# Changing a minibinder against ribosomal protein uS10

The target is a eukaryotic small ribosomal subunit protein uS10 domain-containing protein.

Target sequence: MAYQAVKPAKVGMEEPQEQVHKIRITLSSKNVKNLEKVCADLVRGAKDKRLRVKGPVRMPTKVLHITTRKSPCGEGTNTWDTFELRVHKRVIDLFSSPDVVKQITSITIEPGVEVEVTIADS

Starting binder: GEEEEEEEEDEEGIEELKELLTFVFERIYDPKELEEVLQQIVSFIRDAFGPRLRRKFKKIIRKTVREYLRKYDDEEIREVLERFLRYVERLLQ

A model of the two together, with the target as the first chain:
């Protein structure tokens, strides 16, 4: 009748000792492909660690659009040059300790993707 | 110490900013229009990027503007560019 020993010293199984914060990861990049890859990798890493994940949420794209004339002397009043730059943003919320999030974000870095981590403890 | 090399290699946004400044400086000849466009660019940089990239962009803006100051003889354009440099220093800290 020794099978009842399952209960004893497993007091730490509940592990409520880890402080869980709402951690917001803001990602931005002009390269959508790299941005999507980082987002996917972050979500995957978080799920591998069994974290609660919300996102990725798509934020409004920041757009710079500039139109100029090609030449004041060229009489090209109907000739315009344009320049456009877009910066895409995504937000992922993780519910975890900051140490775990730092581990996840350090693994998933890609060139051209800016990652900002904010701790929103409520 | 090797931040300068990392900044030049790392940043696709840096290449885009340099192309944008070249586009603007080689195409806009009216001083008022130039100043308006340059202010749009700085506002965009502040809104779109964090402090680390803003510092890198500030360095690129200085370098590019200095290059064009050597090319322009127009006093009004030169004044716009010099005001722009001071503006960038304050806004992109």
């Amino acid at each position: 009748m020794a099978y009842q020993a399952v209960k004893p010293a497993k007091v730490g199984m509940e592990e409520p000792q880890e402080q869980v914060h709402k951690i917001r990861i803001t990602l931005s990049s002009k390269n959508v492909k790299n941005l999507e890859k980082v987002c996917a990798d972050l979500v995957r890493g978080a799920k591998d660690k069994r974290l609660r994940v919300k996102g990725p949420v798509r934020m409004p794209t920041k757009v710079l659009h500039i139109t100029t004339r090609k030449s004041p002397c060229g009489e090209g009043t109907n000739t315009w040059d344009t320049f456009e730059l877009r910066v895409h943003k995504r937000v992922i919320d993780l519910f975890s300790s900051p140490d775990v999030v730092k581990q996840i974000t350090s693994i998933t870095i890609e060139p051209g993707v800016e990652v900002e981590v904010t701790i929103a403890d409520s | 110490g090797e931040e300068e090399e990392e900044e030049e290699e790392d940043e696709e946004g840096i290449e885009e900013l340099k192309e944008l400044l070249t586009f603007v400086f080689e195409r806009i000849y009216d001083p008022k229009e130039l100043e308006e466009v340059l202010q749009q660019i700085v506002s965009f940089i502040r809104d779109a990027f964090g402090p680390r990239l803003r510092r890198k962009f500030k360095k690129i803006i200085r370098k590019t503007v200095r290059e064009y100051l050597r090319k322009y003889d127009d006093e009004e354009i030169r004044e716009v560019l010099e005001r722009f440099l001071r503006y960038v220093e304050r806004l992109l800290q």

All structures and shifts in binding here are computed, and none has been checked by experiment.

## L17I

Q: The starting design, our first baseline, has no reliable pose, so L17 in helix 1 has no known partner. What impact does L17I have on binding?

A: Predicted binding strength increases, and this mutant becomes the baseline. I17 makes no lasting target contact, so the benefit may be indirect.

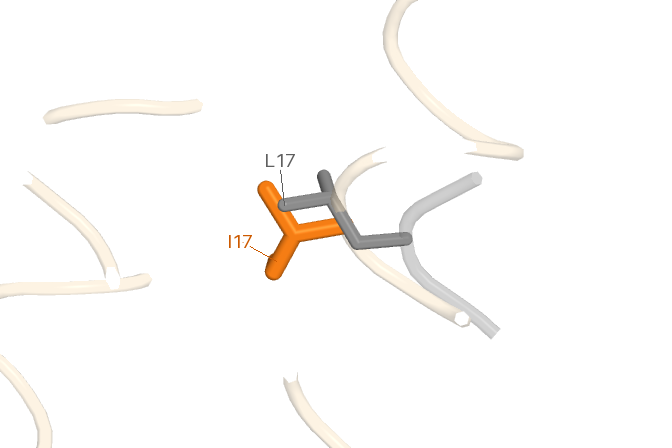
L17I, with no target residue near enough to draw; close-ups show old side chains in gray, new ones in orange and target residues in blue. The close-ups each come from a single predicted structure, whose polar contacts are dashed; only those that persist from model to model count as bonds in the text.

## D10E+R52S

Q: D10 in helix 1 has no stable contact, and R52 in helix 3 grazes target E114. Would D10E+R52S tighten or loosen the grip?

A: Neither, the prediction says, so the baseline stays. S52 makes a backbone hydrogen bond to target E116, while binder F23 leaves target T68, perhaps an even trade.

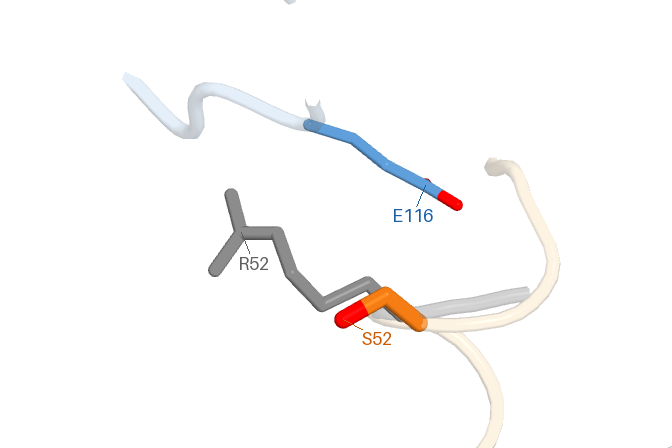
R52S near target E116, with the old binder laid onto the new pose.

## E12D+R27S

Q: In helix 1, E12 rests on target K30 and G112, and R27 forms a salt bridge with target D81. Is E12D+R27S a gain-of-binding mutant?

A: No, it is predicted to be neutral and is not kept. D12 only brushes target G112, and S27 loses the bridge. New contacts may compensate, including a backbone hydrogen bond from binder D10 to target K30.

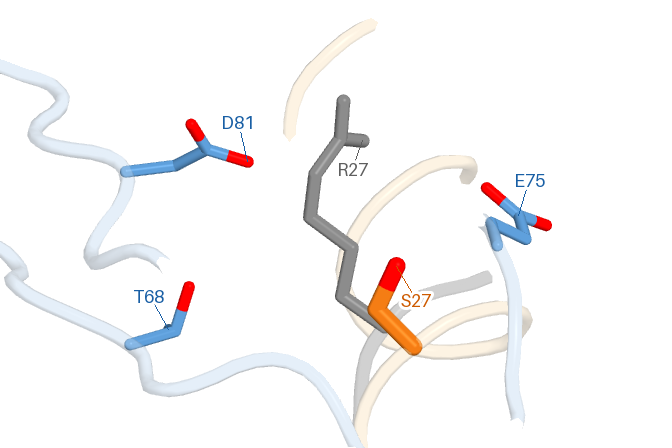
R27S with target T68, E75 and D81.

## L20F+F49L

Q: L20 in helix 1 lies against target L64 and F83, and loop residue F49 against target V87. Tighter or looser after L20F+F49L?

A: Much looser in the model, so the baseline stands. No reliable pose remains. A ring at 20 may crowd the hydrophobic patch, or leucine at 49 may cover too little of it.

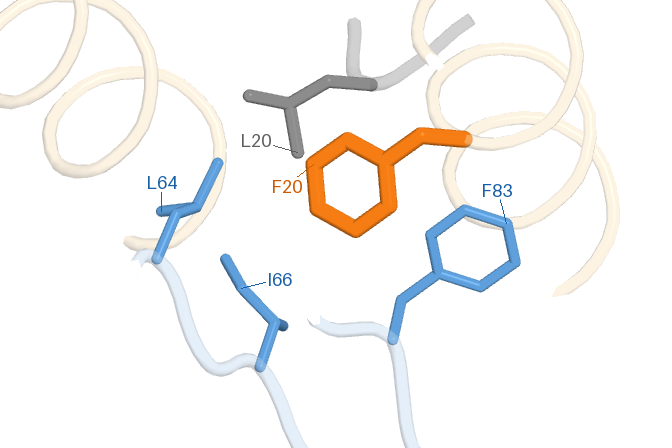
L20F with target L64, I66 and F83.

## E33R

Q: E33 in helix 2 has no consistent partner. How would E33R alter the interaction?

A: It is expected to make little difference and is dropped. R33 skims target T67, and binder D47 leaves target K62. Position 33 seems too peripheral for its charge to matter.

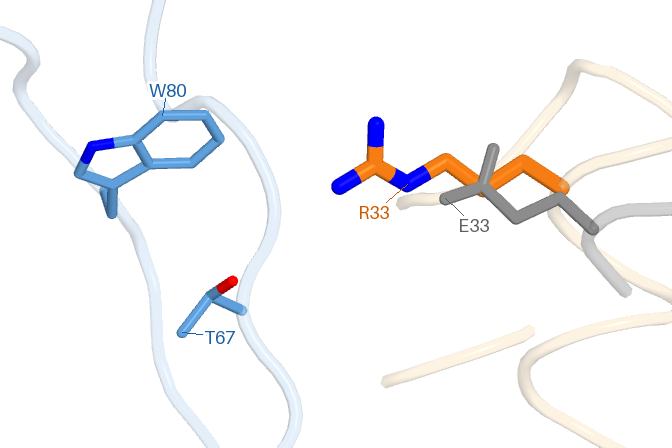
E33R with target T67 and W80.

## F44E+R52T

Q: F44 in helix 2 covers target K62, V63, L64, L85 and V87, while R52 grazes target E114. What is the impact of F44E+R52T?

A: Computed binding strength falls sharply, and the mutant is discarded. It has no dependable pose. Placing a charge on a largely hydrophobic strand surface is the likelier cause, though R52T may contribute.

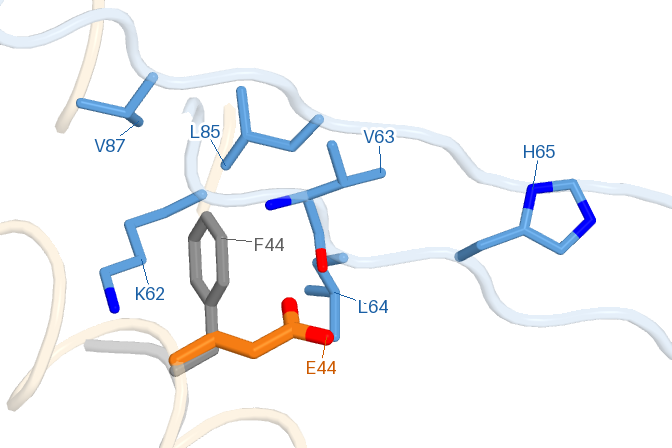
F44E laid onto the earlier pose, with target K62, V63, L64, H65, L85 and V87.

## V24M

Q: V24 in helix 1 just reaches target I66. Would V24M tighten or loosen the grip?

A: Probably neither, by prediction, and the baseline holds. M24 finds no stable partner. Binder I17 gains target L85 while binder L20, F23 and R27 each lose a contact, suggesting a rearrangement without benefit.

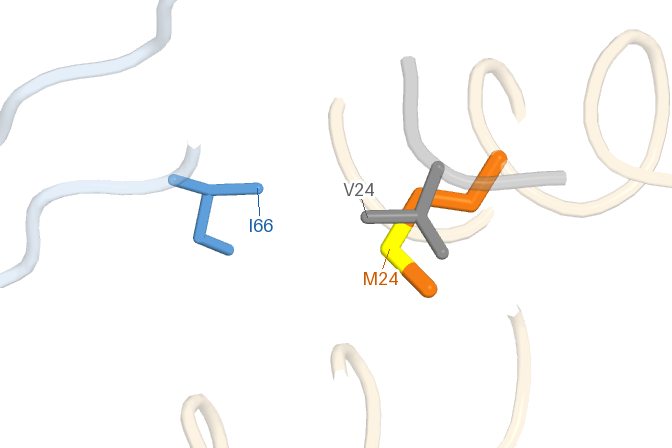
V24M beside target I66.

## R27L+D47E

Q: R27 pairs with target D81. D47 in helix 2 touches target K62 and makes a backbone hydrogen bond to target K89. Does R27L+D47E gain binding?

A: No, it is predicted to lose a great deal and is set aside. The pose becomes uncertain. Leucine may suit the acidic site poorly, but the lost bridge is an incomplete explanation, since the R27S mutant managed without it.

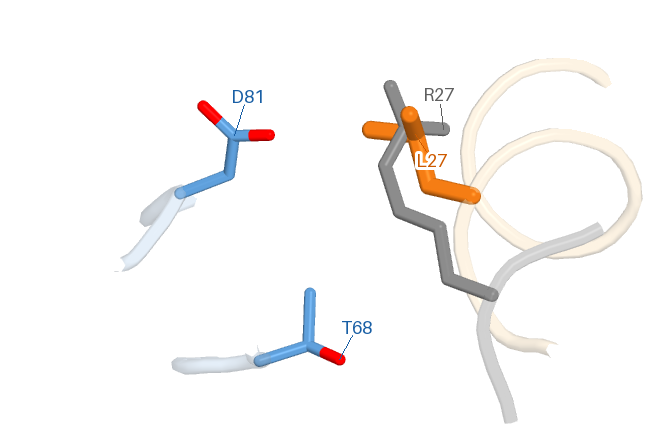
R27L with target T68 and D81.

## L20A+R54Q

Q: L20 contacts target L64 and F83, while R54 in helix 3 has no regular partner. Tighter or looser after L20A+R54Q?

A: Tighter, as modelled, and both changes enter the baseline. A20 still meets target F83, and Q54 stays off the target. Binder E19 gains target F83, binder F23 gains target I66, and binder Q40 hydrogen-bonds to the backbone of target H65. A smaller residue at 20 may let the helices settle closer, consistent with the L20F mutant, though neither change is tested alone.

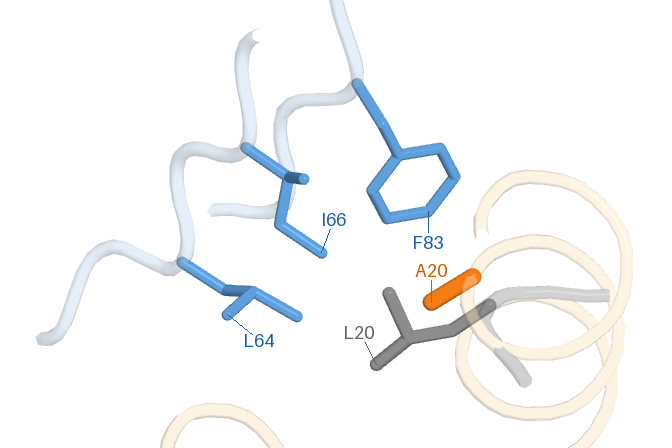
L20A with target L64, I66 and F83.

## E6R+D47E

Q: E6 in helix 1 holds no target contact, and D47 now touches only target K62. How would E6R+D47E affect the interaction?

A: It likely wouldn't, according to the model, and neither change is kept. R6 finds no partner, and E47 preserves both the negative charge and the contact with target K62.

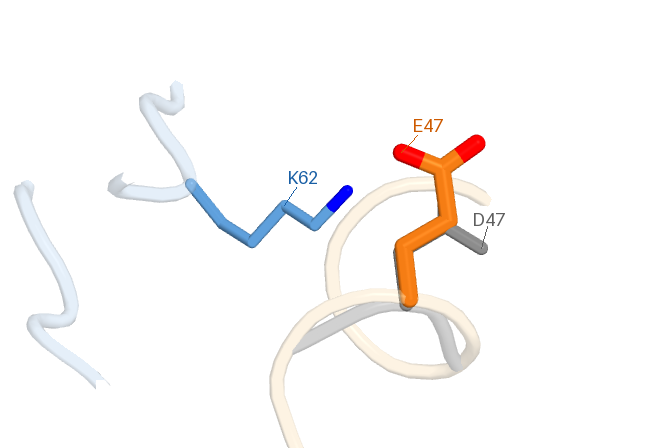
D47E from the double mutant, beside target K62.

## D47E

Q: With D47 resting on target K62, what impact does D47E have alone?

A: Predicted binding strength is essentially unaffected, so D47 stays. E47 meets the same lysine. This points toward R27L as the trouble in R27L+D47E, although that mutant had an earlier baseline.

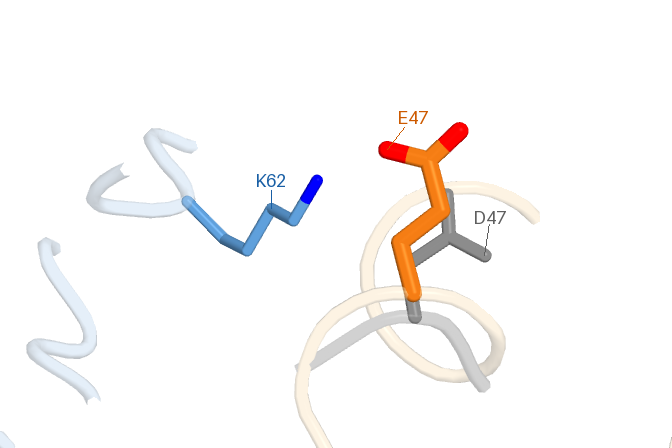
D47E alone, beside target K62.

## R27A+L53Q

Q: R27 lies on target T68 and bridges to target D81, while L53 in helix 3 leans on target E114. Would R27A+L53Q tighten or loosen the grip?

A: The prediction is that it loosens it, and the baseline remains. No trustworthy pose emerges. Alanine cannot pair with the aspartate, and glutamine may disturb packing around helix 3; either could be responsible.

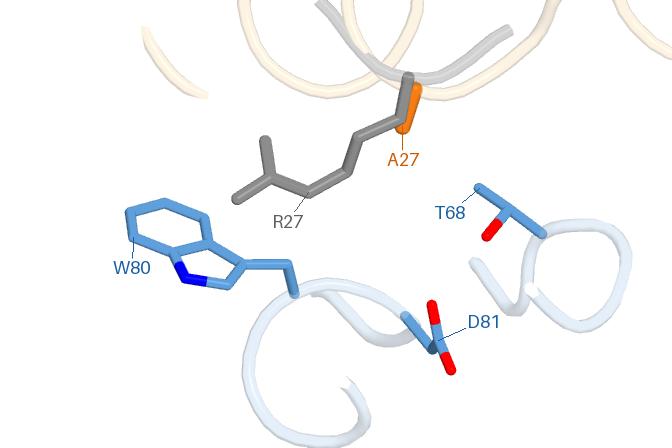
R27A with target T68, W80 and D81.

## G13M+E19R+Y72F

Q: G13 in helix 1 and loop residue Y72 lack stable contacts, while E19 in helix 1 touches target F83. Should G13M+E19R+Y72F count as gain-of-binding?

A: Yes, it gains predicted binding, and all three changes carry forward. M13 reaches target L85 and V87. R19 keeps target F83 despite nearing the like-charged target K30, and F72 has no partner. Binder A48 trades target V87 for a backbone hydrogen bond to target K89. Methionine plausibly adds hydrophobic cover and steadies the helix, but its share is not isolated.

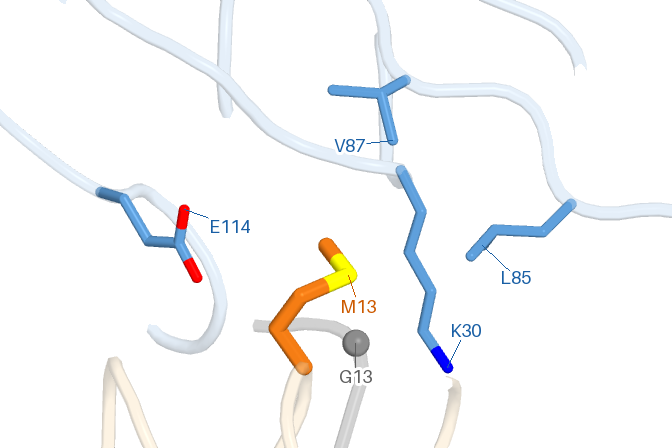
G13M with target K30, L85, V87 and E114.

## A48P+F49W

Q: A48 ends helix 2, touching target K62 and hydrogen-bonding to target K89, and F49 sits on target V87. Tighter or looser after A48P+F49W?

A: Far looser, the model suggests, so it is dropped. P48 keeps the hydrogen bond, and W49 touches target K62 and V87. However, binder M13 leaves target L85, and binder Q40 loses its bond to target H65. Rigid proline or bulky tryptophan may shift the binder's seating.

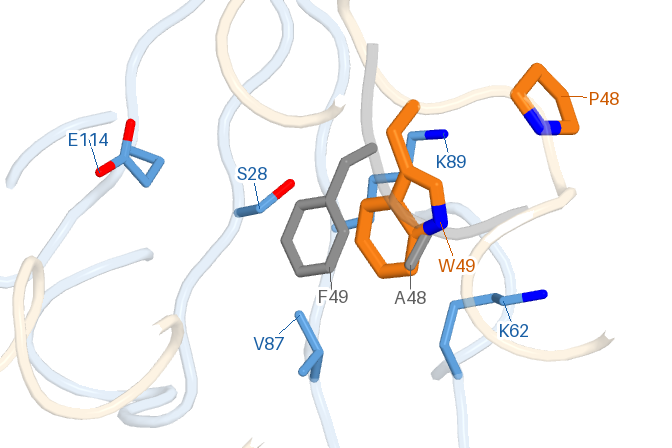
A48P+F49W with target S28, K62, V87, K89 and E114.

## R19I+F23V+F44I

Q: R19 touches target F83, and F23 in helix 1 spans target I66, T68, D81, T82 and F83. F44 covers target K62, V63, L64 and L85. How would R19I+F23V+F44I alter the interaction?

A: It is predicted to weaken it greatly, leaving the baseline in place. No credible pose survives. Two broad rings give way to smaller side chains, and all three newcomers are beta-branched, which helices tend to disfavor. Hydrophobicity alone seems insufficient.

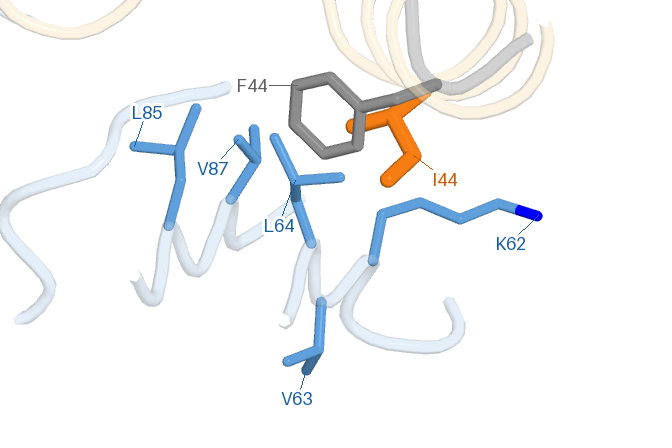
F44I with target K62, V63, L64, L85 and V87.

## E9Y+G50N

Q: E9 in helix 1 brushes target V113, and loop residue G50 brushes target E116. What is the impact of E9Y+G50N?

A: Computed binding strength increases, and the mutant becomes the baseline. Y9 lies across target S28, G112 and E114, and N50 hydrogen-bonds to target E114. Binder M13 leaves target L85, and binder L53 leaves target E114. Replacing an acid near that glutamate and giving it a hydrogen-bond donor may both help.

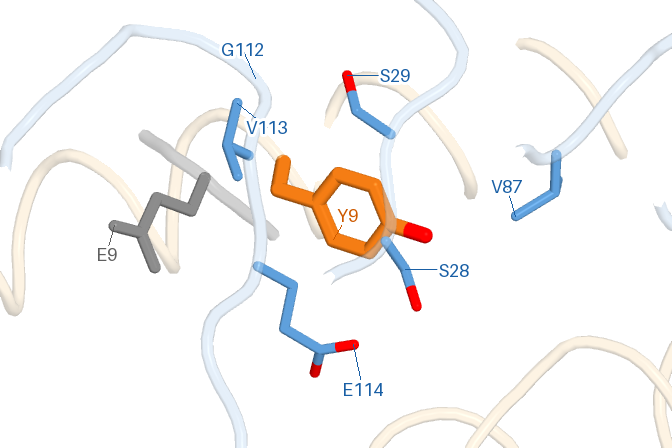
E9Y with target S28, S29, V87, G112, V113 and E114.

## The resulting binder

The best design carries E9Y+G13M+L17I+E19R+L20A+G50N+R54Q+Y72F. It has a confidently modelled interface and is predicted to bind far better than the start.

Final sequence: GEEEEEEEYDEEMIEEIKRALTFVFERIYDPKELEEVLQQIVSFIRDAFNPRLQRKFKKIIRKTVREYLRKFDDEEIREVLERFLRYVERLLQ

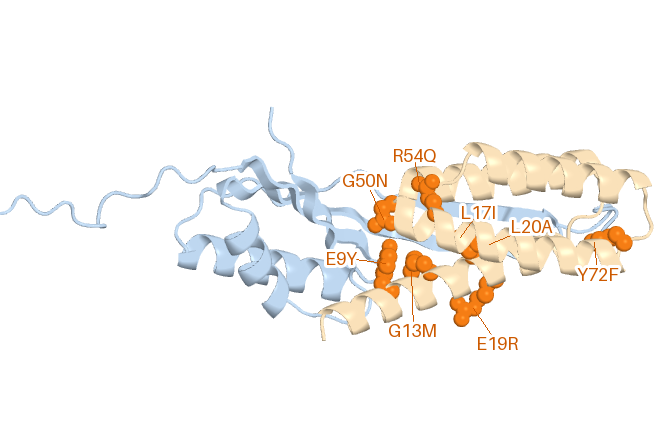
The final complex, with the target in pale blue, the binder in pale orange and changed side chains as orange spheres.

## What this target wants

The predictions favor broad hydrophobic cover of the target's strands. Binder F23 covers target I66 and F83, binder F44 covers target L64 and L85, and binder F49 covers target V87. Binder V37 and I41 add aliphatic packing on target I66. The best design also has small alanine at 20, aromatic tyrosine at 9, and methionine at 13, which ends up against target K30.

Around this patch, the models favor complementary polar groups. Binder E12 and E16 pair with target K30, binder R27 with target D81, and binder N50 and R52 with target E114. Binder Q40 hydrogen-bonds to the backbone of target H65.

They disfavor mutants that replace the phenylalanines at 23, 44 or 49, enlarge 20, put proline at 48, or put leucine or alanine at 27. Each of those changes came with others, so the individual blame remains an inference.